A lysine in a loop between helices marked the site, with a glutamate two residues before it. The target was competence protein ComEA from Oceanospirillaceae, possibly one domain of it, and the binder was a nanobody, numbered sequentially along its chain.

Target: MKGFIALFALAISLTFSSVHAEEPNGPVNINTASAEELSELKGVGKTKAEAIVAHRNEHGEFSKVEDLTQVKGIGESILKSNRPLLSLE

Starting nanobody: QVQLVESGGGLVQAGGSLRLSCAASGYPVESLGMGWYRQAPGKERELVAGILAKSGRTYYADSVKGRFTISRDNAKNTVYLQMNSLKPEDTAVYYCAAYFADRSDYDYWGQGTQVTVSS

A model of the two together, with the target as the first chain:
């Protein structure tokens, strides 16, 4: 009878790249901002902010800021009043 | 009933600085989206700078970025616009404005304060 003892040294090296946290200034990124932050936009509020997040999760990231109007409840009026505050990056 | 009163405008030489104040009453400034707008003669009113309610995120028109700073003092219920490196093109009436994020049909405006930058 022969027993084989194999010691397996598990060395898992995981490198985590820290995402640099941006200061809370500059335009709101509609592709990454949380529903809470989006809810602070003029005319948006909680329900429409959640709809923005749902839309980008279902349809992918916005490729143009103007595509925000594809979200239910967000029309040209809301887009225009927030336009200087909005970004994709 | 939010009421906004601007102050701090005046005449200043190019390259100079001014600080505008917007004293709010009727509601806490930390619960309002707030901003500074300006209107030069013959032009549309334009955004200068803004600050979001809860997050305090600030944003600026490209023409003032790096020169102007918006801030708020919640204890004094006041929003400020620090204007540095002023140019004659910054000459305008400056207005403070406020809105509730969850109400799309309300804007509150101050009466405006004149800023004149001489060359």
């Amino acid at each position: 009878m022969k027993g084989f003892i194999a010691l397996f040294a598990l060395a898992i090296s995981l490198t985590f790249s820290s995402v640099h946290a941006e200061e809370p200034n500059g335009p709101v990124n509609i592709n990454t901002a949380s529903a809470e932050e989006l809810s602070e936009l003029k005319g948006v509020g909680k329900t429409k902010a959640e709809a923005i997040v749902a839309h980008r999760n279902e349809h992918g990231e916005f490729s143009k800021v103007e595509d925000l109007t594809q979200v239910k409840g967000i029309g040209e009026s809301i887009l225009k009043s927030n336009r200087p505050l909005l970004s994709l990056e | 009933q939010v009421q906004l009163v601007e102050s701090g405008g005046g005449l200043v030489q190019a390259g100079g600085s001014l600080r505008l104040s917007c004293a709010a009453s009727g509601y806490p400034v930390e619960s309002l989206g707030m901003g500074w707008y300006r209107q030069a003669p013959g032009k549309e009113r334009e955004l200068v700078a803004g600050i979001l309610a809860k997050s305090g995120r600030t944003y600026y028109a490209d023409s003032v970025k790096g020169r102007f700073t918006i801030s708020r003092d919640n204890a004094k219920n006041t929003v400020y616009l620090q204007m540095n490196s002023l140019k004659p093109e910054d000459t305008a009436v400056y207005y403070c404005a406020a809105y509730f994020a969850d109400r799309s049909d309300y804007d509150y405006w101050g009466q405006g304060t004149q800023v004149t930058v001489s060359s």

Structures and outcomes alike were computed, with no assay behind them.

At the start, the binder's CDR2 lay against target E37, E40, L85 and the stretch from P24 to G26. CDR3 met the lysine, target K42, and its neighbours, while framework L47 rested on target P84. Each variant was built on the best design so far, called the template.

## Variant 1: positions 59 and 99

The variant Y59→D with Y99→W was predicted to be strongly affinity-enhancing. In CDR2, position 59 moved from target L85 to G26. In CDR3, W99 kept the tyrosine's hydrogen bond to the backbone of target E40 and its packing on K42, whose long aliphatic stem suits a broad ring. The pose shifted, bringing framework Y37 onto target S81 and framework E44 into a salt bridge with target K80. Neither mutation could be credited alone, and both entered the template.

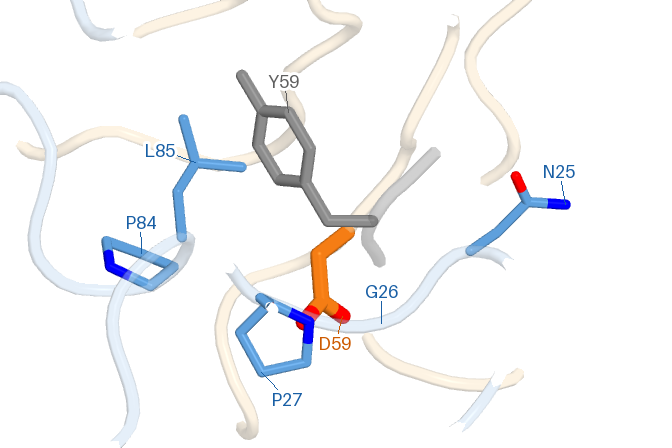
Y59→D near target G26, P84 and L85, with the old side chain gray, the new one orange and target residues blue. In every panel, a dashed line is a polar contact in that particular model; a bond that most other predictions lack is treated as absent in the text.

## Variant 2: positions 57 and 99

Predicted binding for R57→S with W99→Y was far worse than the template's. R57 had formed a salt bridge with target E37 and a hydrogen bond to the backbone of target G26. The variant had no reliable placement, but a short serine and a smaller ring at 99 probably covered less of the site.

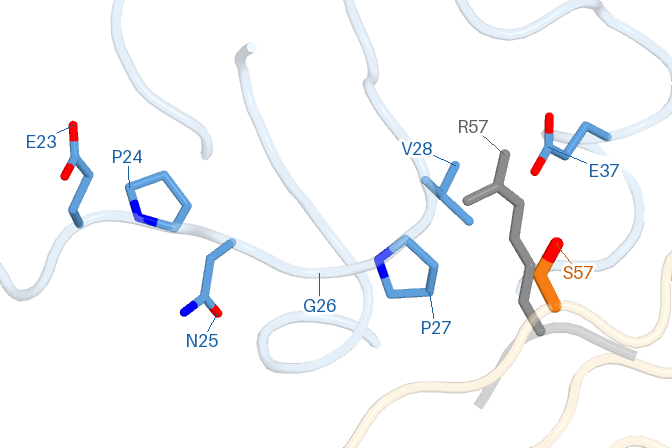
R57→S near target G26, V28 and E37.

## Variant 3: positions 52 and 59

Modeling suggested that, upon L52→P and D59→N, the binder lost much of its affinity. L52 had rested on target E40, and D59 on target G26. No dependable pose emerged. Proline restricts the backbone and removes an amide hydrogen, so it may have distorted CDR2.

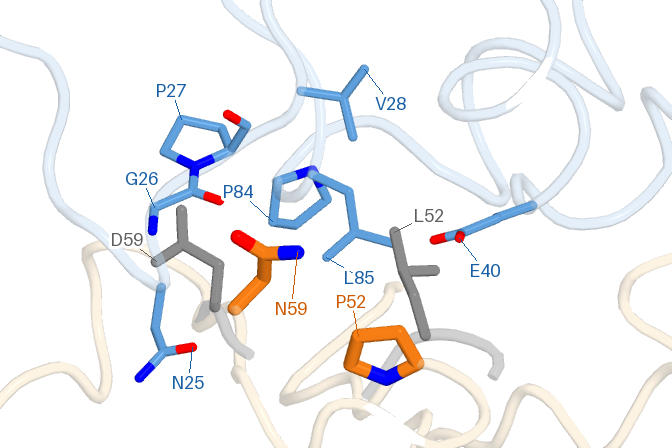
L52→P and D59→N, laid onto the template's pose, near target G26, E40 and L85.

## Variant 4: positions 52, 58 and 107

I read L52→I, T58→E and D107→S as a large loss for predicted binding. The complex could not be placed with confidence. T58 had only grazed target N25 and G26, but D107 had paired with target K42, a salt bridge that serine cannot make. Isoleucine, branching nearer the backbone, may also have fitted poorly against target E40.

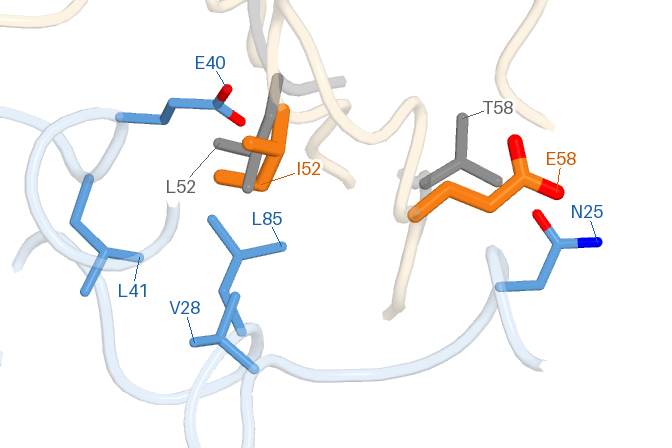
L52→I and T58→E near target N25, E40 and L85.

## Variant 5: positions 57, 59 and 99

With R57→S, D59→Y and W99→Y, computed binding was far weaker than the template's. The pose was uncertain, leaving the old contacts with target G26, E37, E40 and K42 unconfirmed. This sequence was simply the starting nanobody with serine at 57, which suggested that so small a residue served that position poorly.

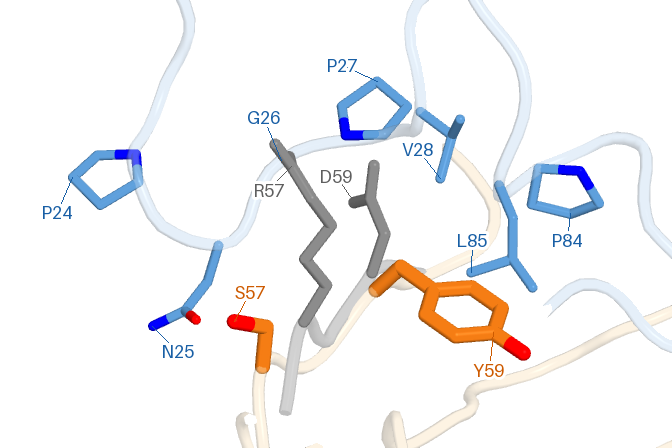
R57→S and D59→Y, laid onto the template's pose, near target G26, V28 and L85.

## Variant 6: positions 59, 97 and 104

The combination D59→Y, A97→T and S104→A was predicted to enhance affinity. Y59 returned from target G26 to L85, a natural partner for an aromatic ring. T97 packed against target K42, which alanine had only brushed, and A104 kept the serine's contacts with target G43 and V44.

Binder L52 and R57 also reached target L85, while binder Y37 left target S81 and binder L47 left target L85. Better nonpolar packing overall may explain the gain. All three mutations were carried forward.

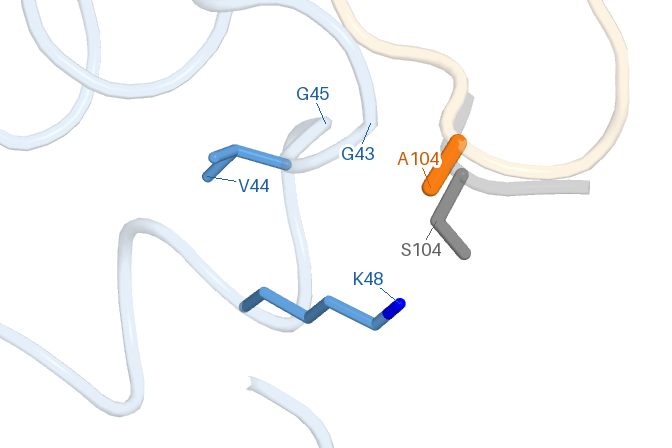
S104→A near target G43, V44 and G45.

## Variant 7: positions 55 and 57

For S55→M with R57→F, modelled binding was better than the template's. M55 gave up the serine's side-chain hydrogen bond to target E40, kept the backbone one, and lay across target E37 and E40. F57 traded the arginine's salt bridge and hydrogen bond for packing on target P27 and V28.

Nearby, binder A53 gained a backbone hydrogen bond to target E40 and binder K54 packed on it, while binder L52 drew away from it. Nonpolar coverage apparently outweighed the lost polar bonds. This pair joined the template.

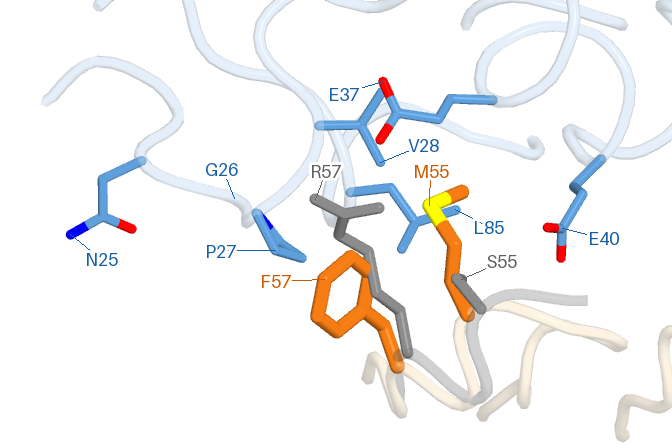
S55→M and R57→F near target P27, V28, E37 and E40.

## Variant 8: positions 52, 102 and 107

Modeling indicated a steep loss of affinity upon L52→V, D102→S and D107→K, with no trustworthy pose. Valine shortened the side chain that had reached target L85, and lysine put a positive charge where D107 had paired with target K42. D102 had bonded to target K46 through its backbone, which serine could in principle still do.

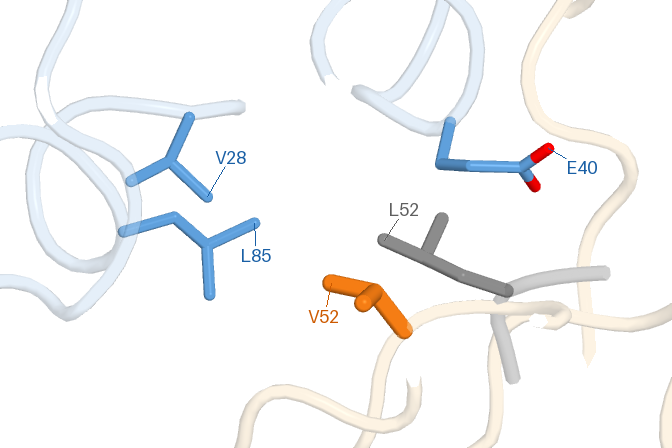
L52→V near target V28, E40 and L85.

## Variant 9: positions 52 and 107

As I saw it, L52→D with D107→N was a heavy loss for predicted binding. No settled pose was found. Aspartate brought a negative charge to a nonpolar contact with target L85, close to acidic target E40. Asparagine kept the shape of D107 but lacked the charge that had attracted target K42.

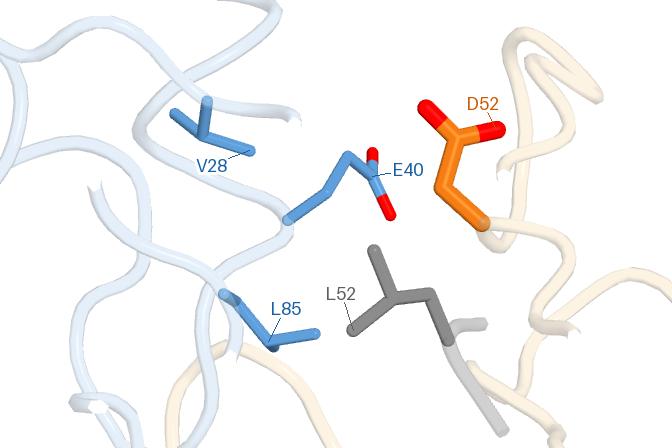
L52→D near target V28, E40 and L85.

## Variant 10: positions 101 and 106

With A101→S and Y106→R, computed binding was about on par with the template's. S101 still packed on target E40 and added a backbone hydrogen bond to target S39, while binder L52 regained contact with E40. Position 106 had no steady partner before or after, which probably explained its tolerance. The template stayed unchanged.

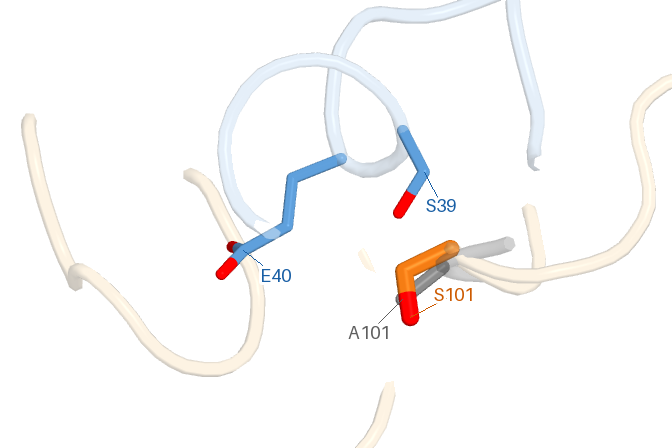
A101→S near target S39 and E40.

## Variant 11: positions 52 and 57

The pair L52→N and F57→E was predicted to lower affinity sharply, and its pose was unresolved. Both mutations put polar groups where hydrophobic ones had covered target L85, P27 and V28. Burying an amide and a carboxylate without partners is costly, and the acid may also have been repelled by target E37.

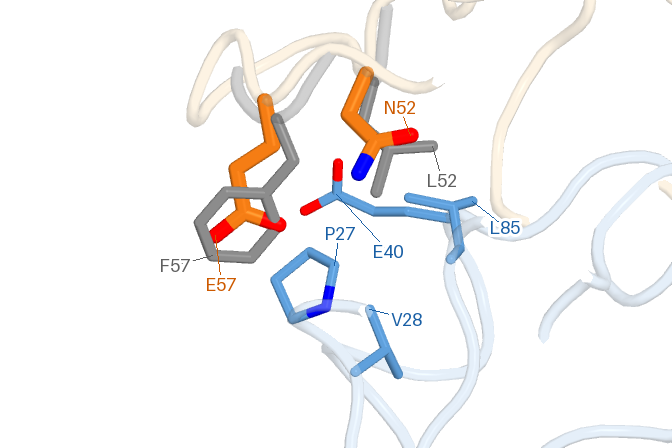
L52→N and F57→E, laid onto the template's pose, near target P27, V28 and L85.

## Variant 12: positions 59 and 107

Expected binding for Y59→W with D107→R fell far below the template's. Y59 had covered target P84 and L85, and D107 had paired with target K42. Arginine probably repelled that lysine, and tryptophan may have been too bulky, but without a credible pose neither cause could be confirmed.

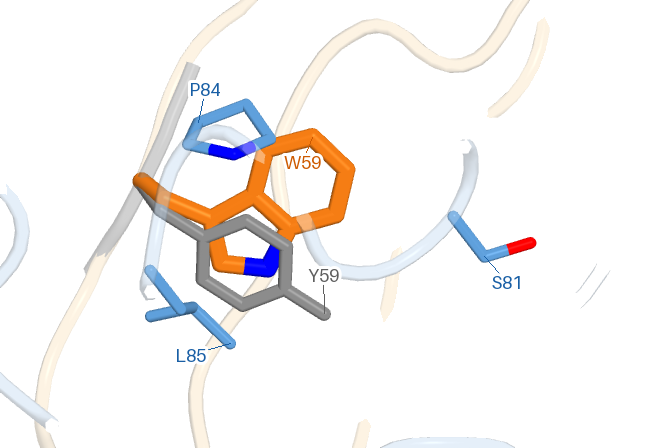
Y59→W near target S81, P84 and L85.

## Variant 13: positions 52, 57 and 104

Upon L52→G, F57→Y and A104→V, the modelled binder lost much of its affinity and had no well-defined pose. Glycine removed the side chain that met target L85 and may have loosened CDR2. The other mutations added a hydroxyl near target P27 and V28 and bulk near target V44, with effects that could not be separated.

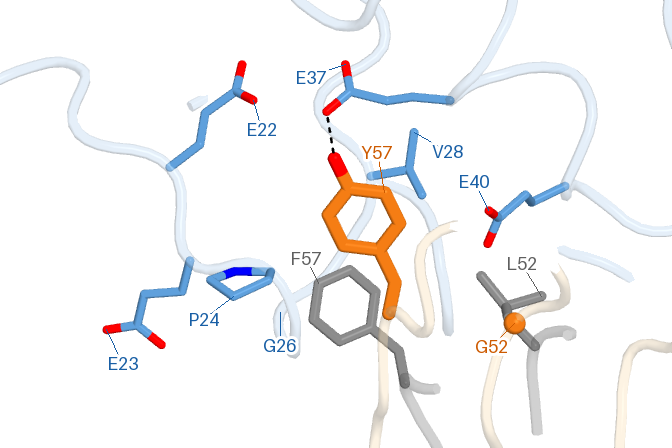
L52→G and F57→Y near target V28, E37 and E40.

## Variant 14: positions 99, 100 and 104

I took W99→F, F100→E and A104→S to be a major loss for predicted binding. F99 packed on target L41 and K42 but could not donate the tryptophan's hydrogen bond to the backbone of target E40. Binder Y37 and T97 both lost their packing on target K42. New hydrogen bonds from S104 to target G43 and V44 did not compensate. Position 100 had no steady target contact either way, so any effect there was probably indirect.

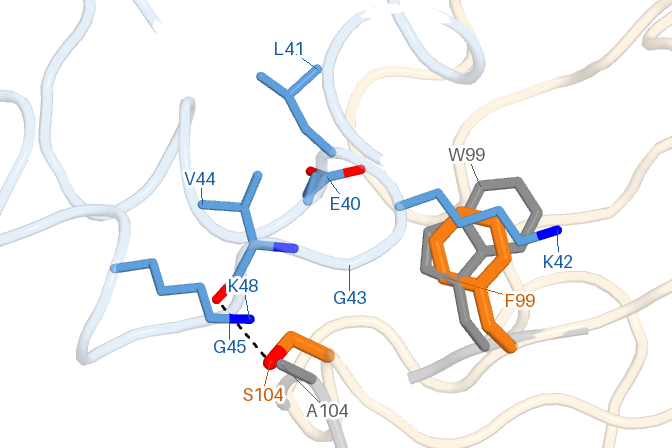
W99→F and A104→S near target E40, K42, G43 and V44.

## Variant 15: positions 59 and 103

With Y59→I and R103→H, computed binding was much weaker than the template's. I59 still touched target P84 and L85, and H103 lost only a glancing contact with target G45. Elsewhere, binder Y37 lost a hydrogen bond to target S81, and binder T97 left target K42. The binder may have sat differently, but the local contacts did not explain so large a drop.

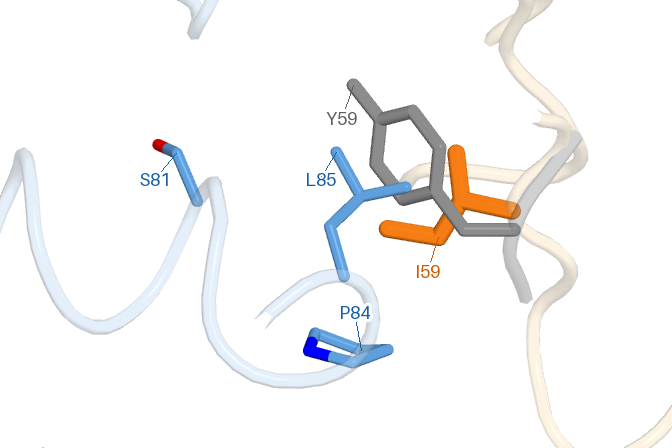
Y59→I near target S81, P84 and L85.

## Variant 16: positions 99 and 104

The variant W99→Y with A104→S was predicted to be affinity-lowering. Y99 kept the hydrogen bond to the backbone of target E40 and packed on target L41 and K42, while position 104 moved from target V44 to G43. Binder Y37 exchanged packing on target K42 for a hydrogen bond, and binder T97 again lost it. The drop was milder than in variant 14, perhaps because the bond to target E40 survived, though F100 was also retained here.

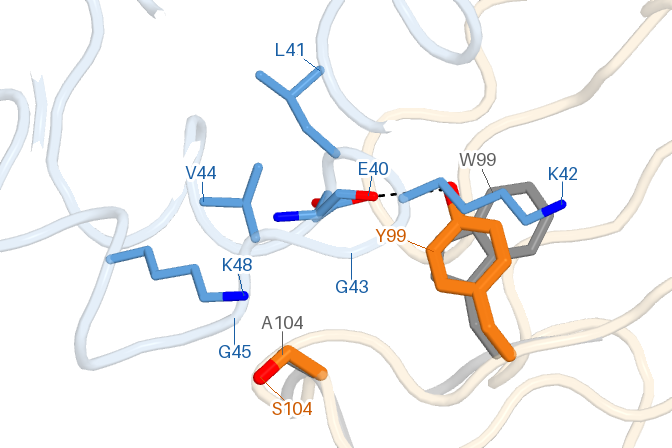
W99→Y and A104→S near target E40, K42, G43 and V44.

## Variant 17: positions 53 and 101

Predicted binding for A53→Y with A101→K was far poorer than the template's. Both alanines had sat against target E40, A53 through a backbone hydrogen bond and A101 through packing. The variant found no convincing pose. Although lysine might complement a glutamate, there was probably too little room for these large side chains.

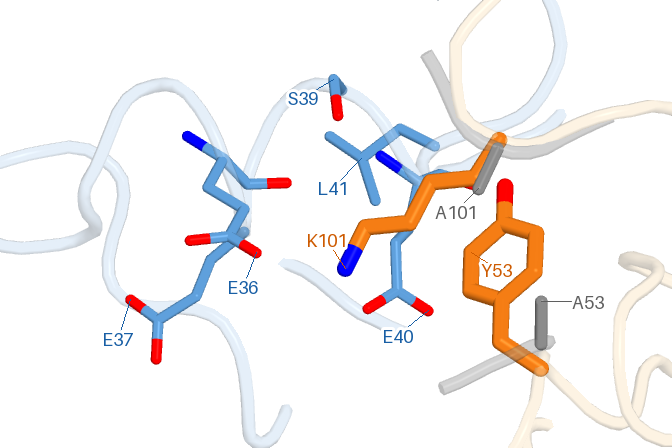
A53→Y and A101→K, laid onto the template's pose, near target E36, S39 and E40.

## Variant 18: positions 53 and 103

Modeling suggested that A53→N with R103→Y cost the binder much of its affinity. N53 lost the backbone hydrogen bond to target E40 and only skimmed that residue, while Y103 lost the faint contact with target G45. The larger residue at 53 may have displaced the CDR2 backbone, although both variants that replaced R103 also fared badly.

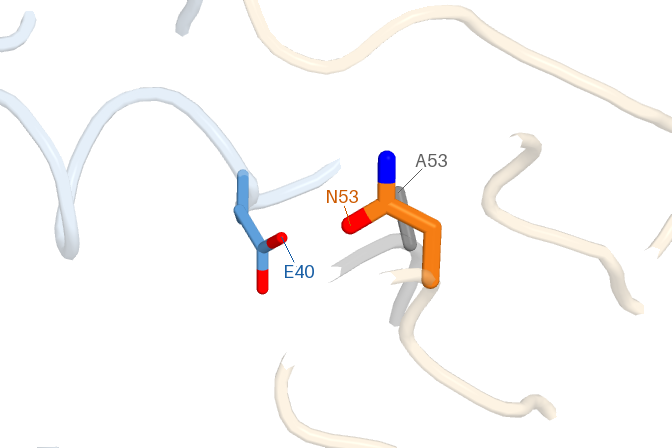
A53→N near target E40.

## What the predictions favored

The best design was variant 7, which carried S55→M, R57→F, A97→T, Y99→W and S104→A. It was predicted to bind far better than the start, with a confidently modelled interface.

Final nanobody: QVQLVESGGGLVQAGGSLRLSCAASGYPVESLGMGWYRQAPGKERELVAGILAKMGFTYYADSVKGRFTISRDNAKNTVYLQMNSLKPEDTAVYYCTAWFADRADYDYWGQGTQVTVSS

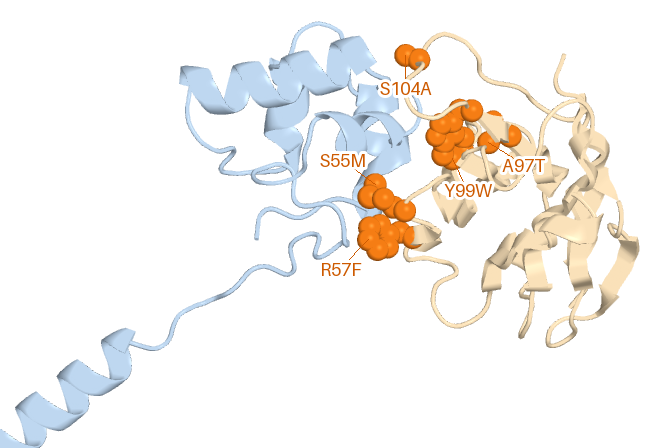
The final complex, with the target pale blue, the binder pale orange and side chains that differ from the start as orange spheres.

Mutations always came in groups, so preferences at single positions remained inferences. The predictions favored enclosing target K42 with binder Y37, T97 and W99 and pairing its charge with D107. Around target E40 they favored backbone hydrogen bonds from binder positions 53 to 55, methionine packing at 55, a large hydrogen-bonding ring at 99, and small residues at 53 and 101. On the nonpolar surface they favored binder F57 against target P27 and V28, and binder L47, L52 and Y59 against target P84 and L85, with A104 resting on target V44.

Every variant that replaced binder L52 or D107 was predicted to be far worse. The predictions also argued against serine or glutamate at 57, smaller rings at 99, and bulk at 53 or 101.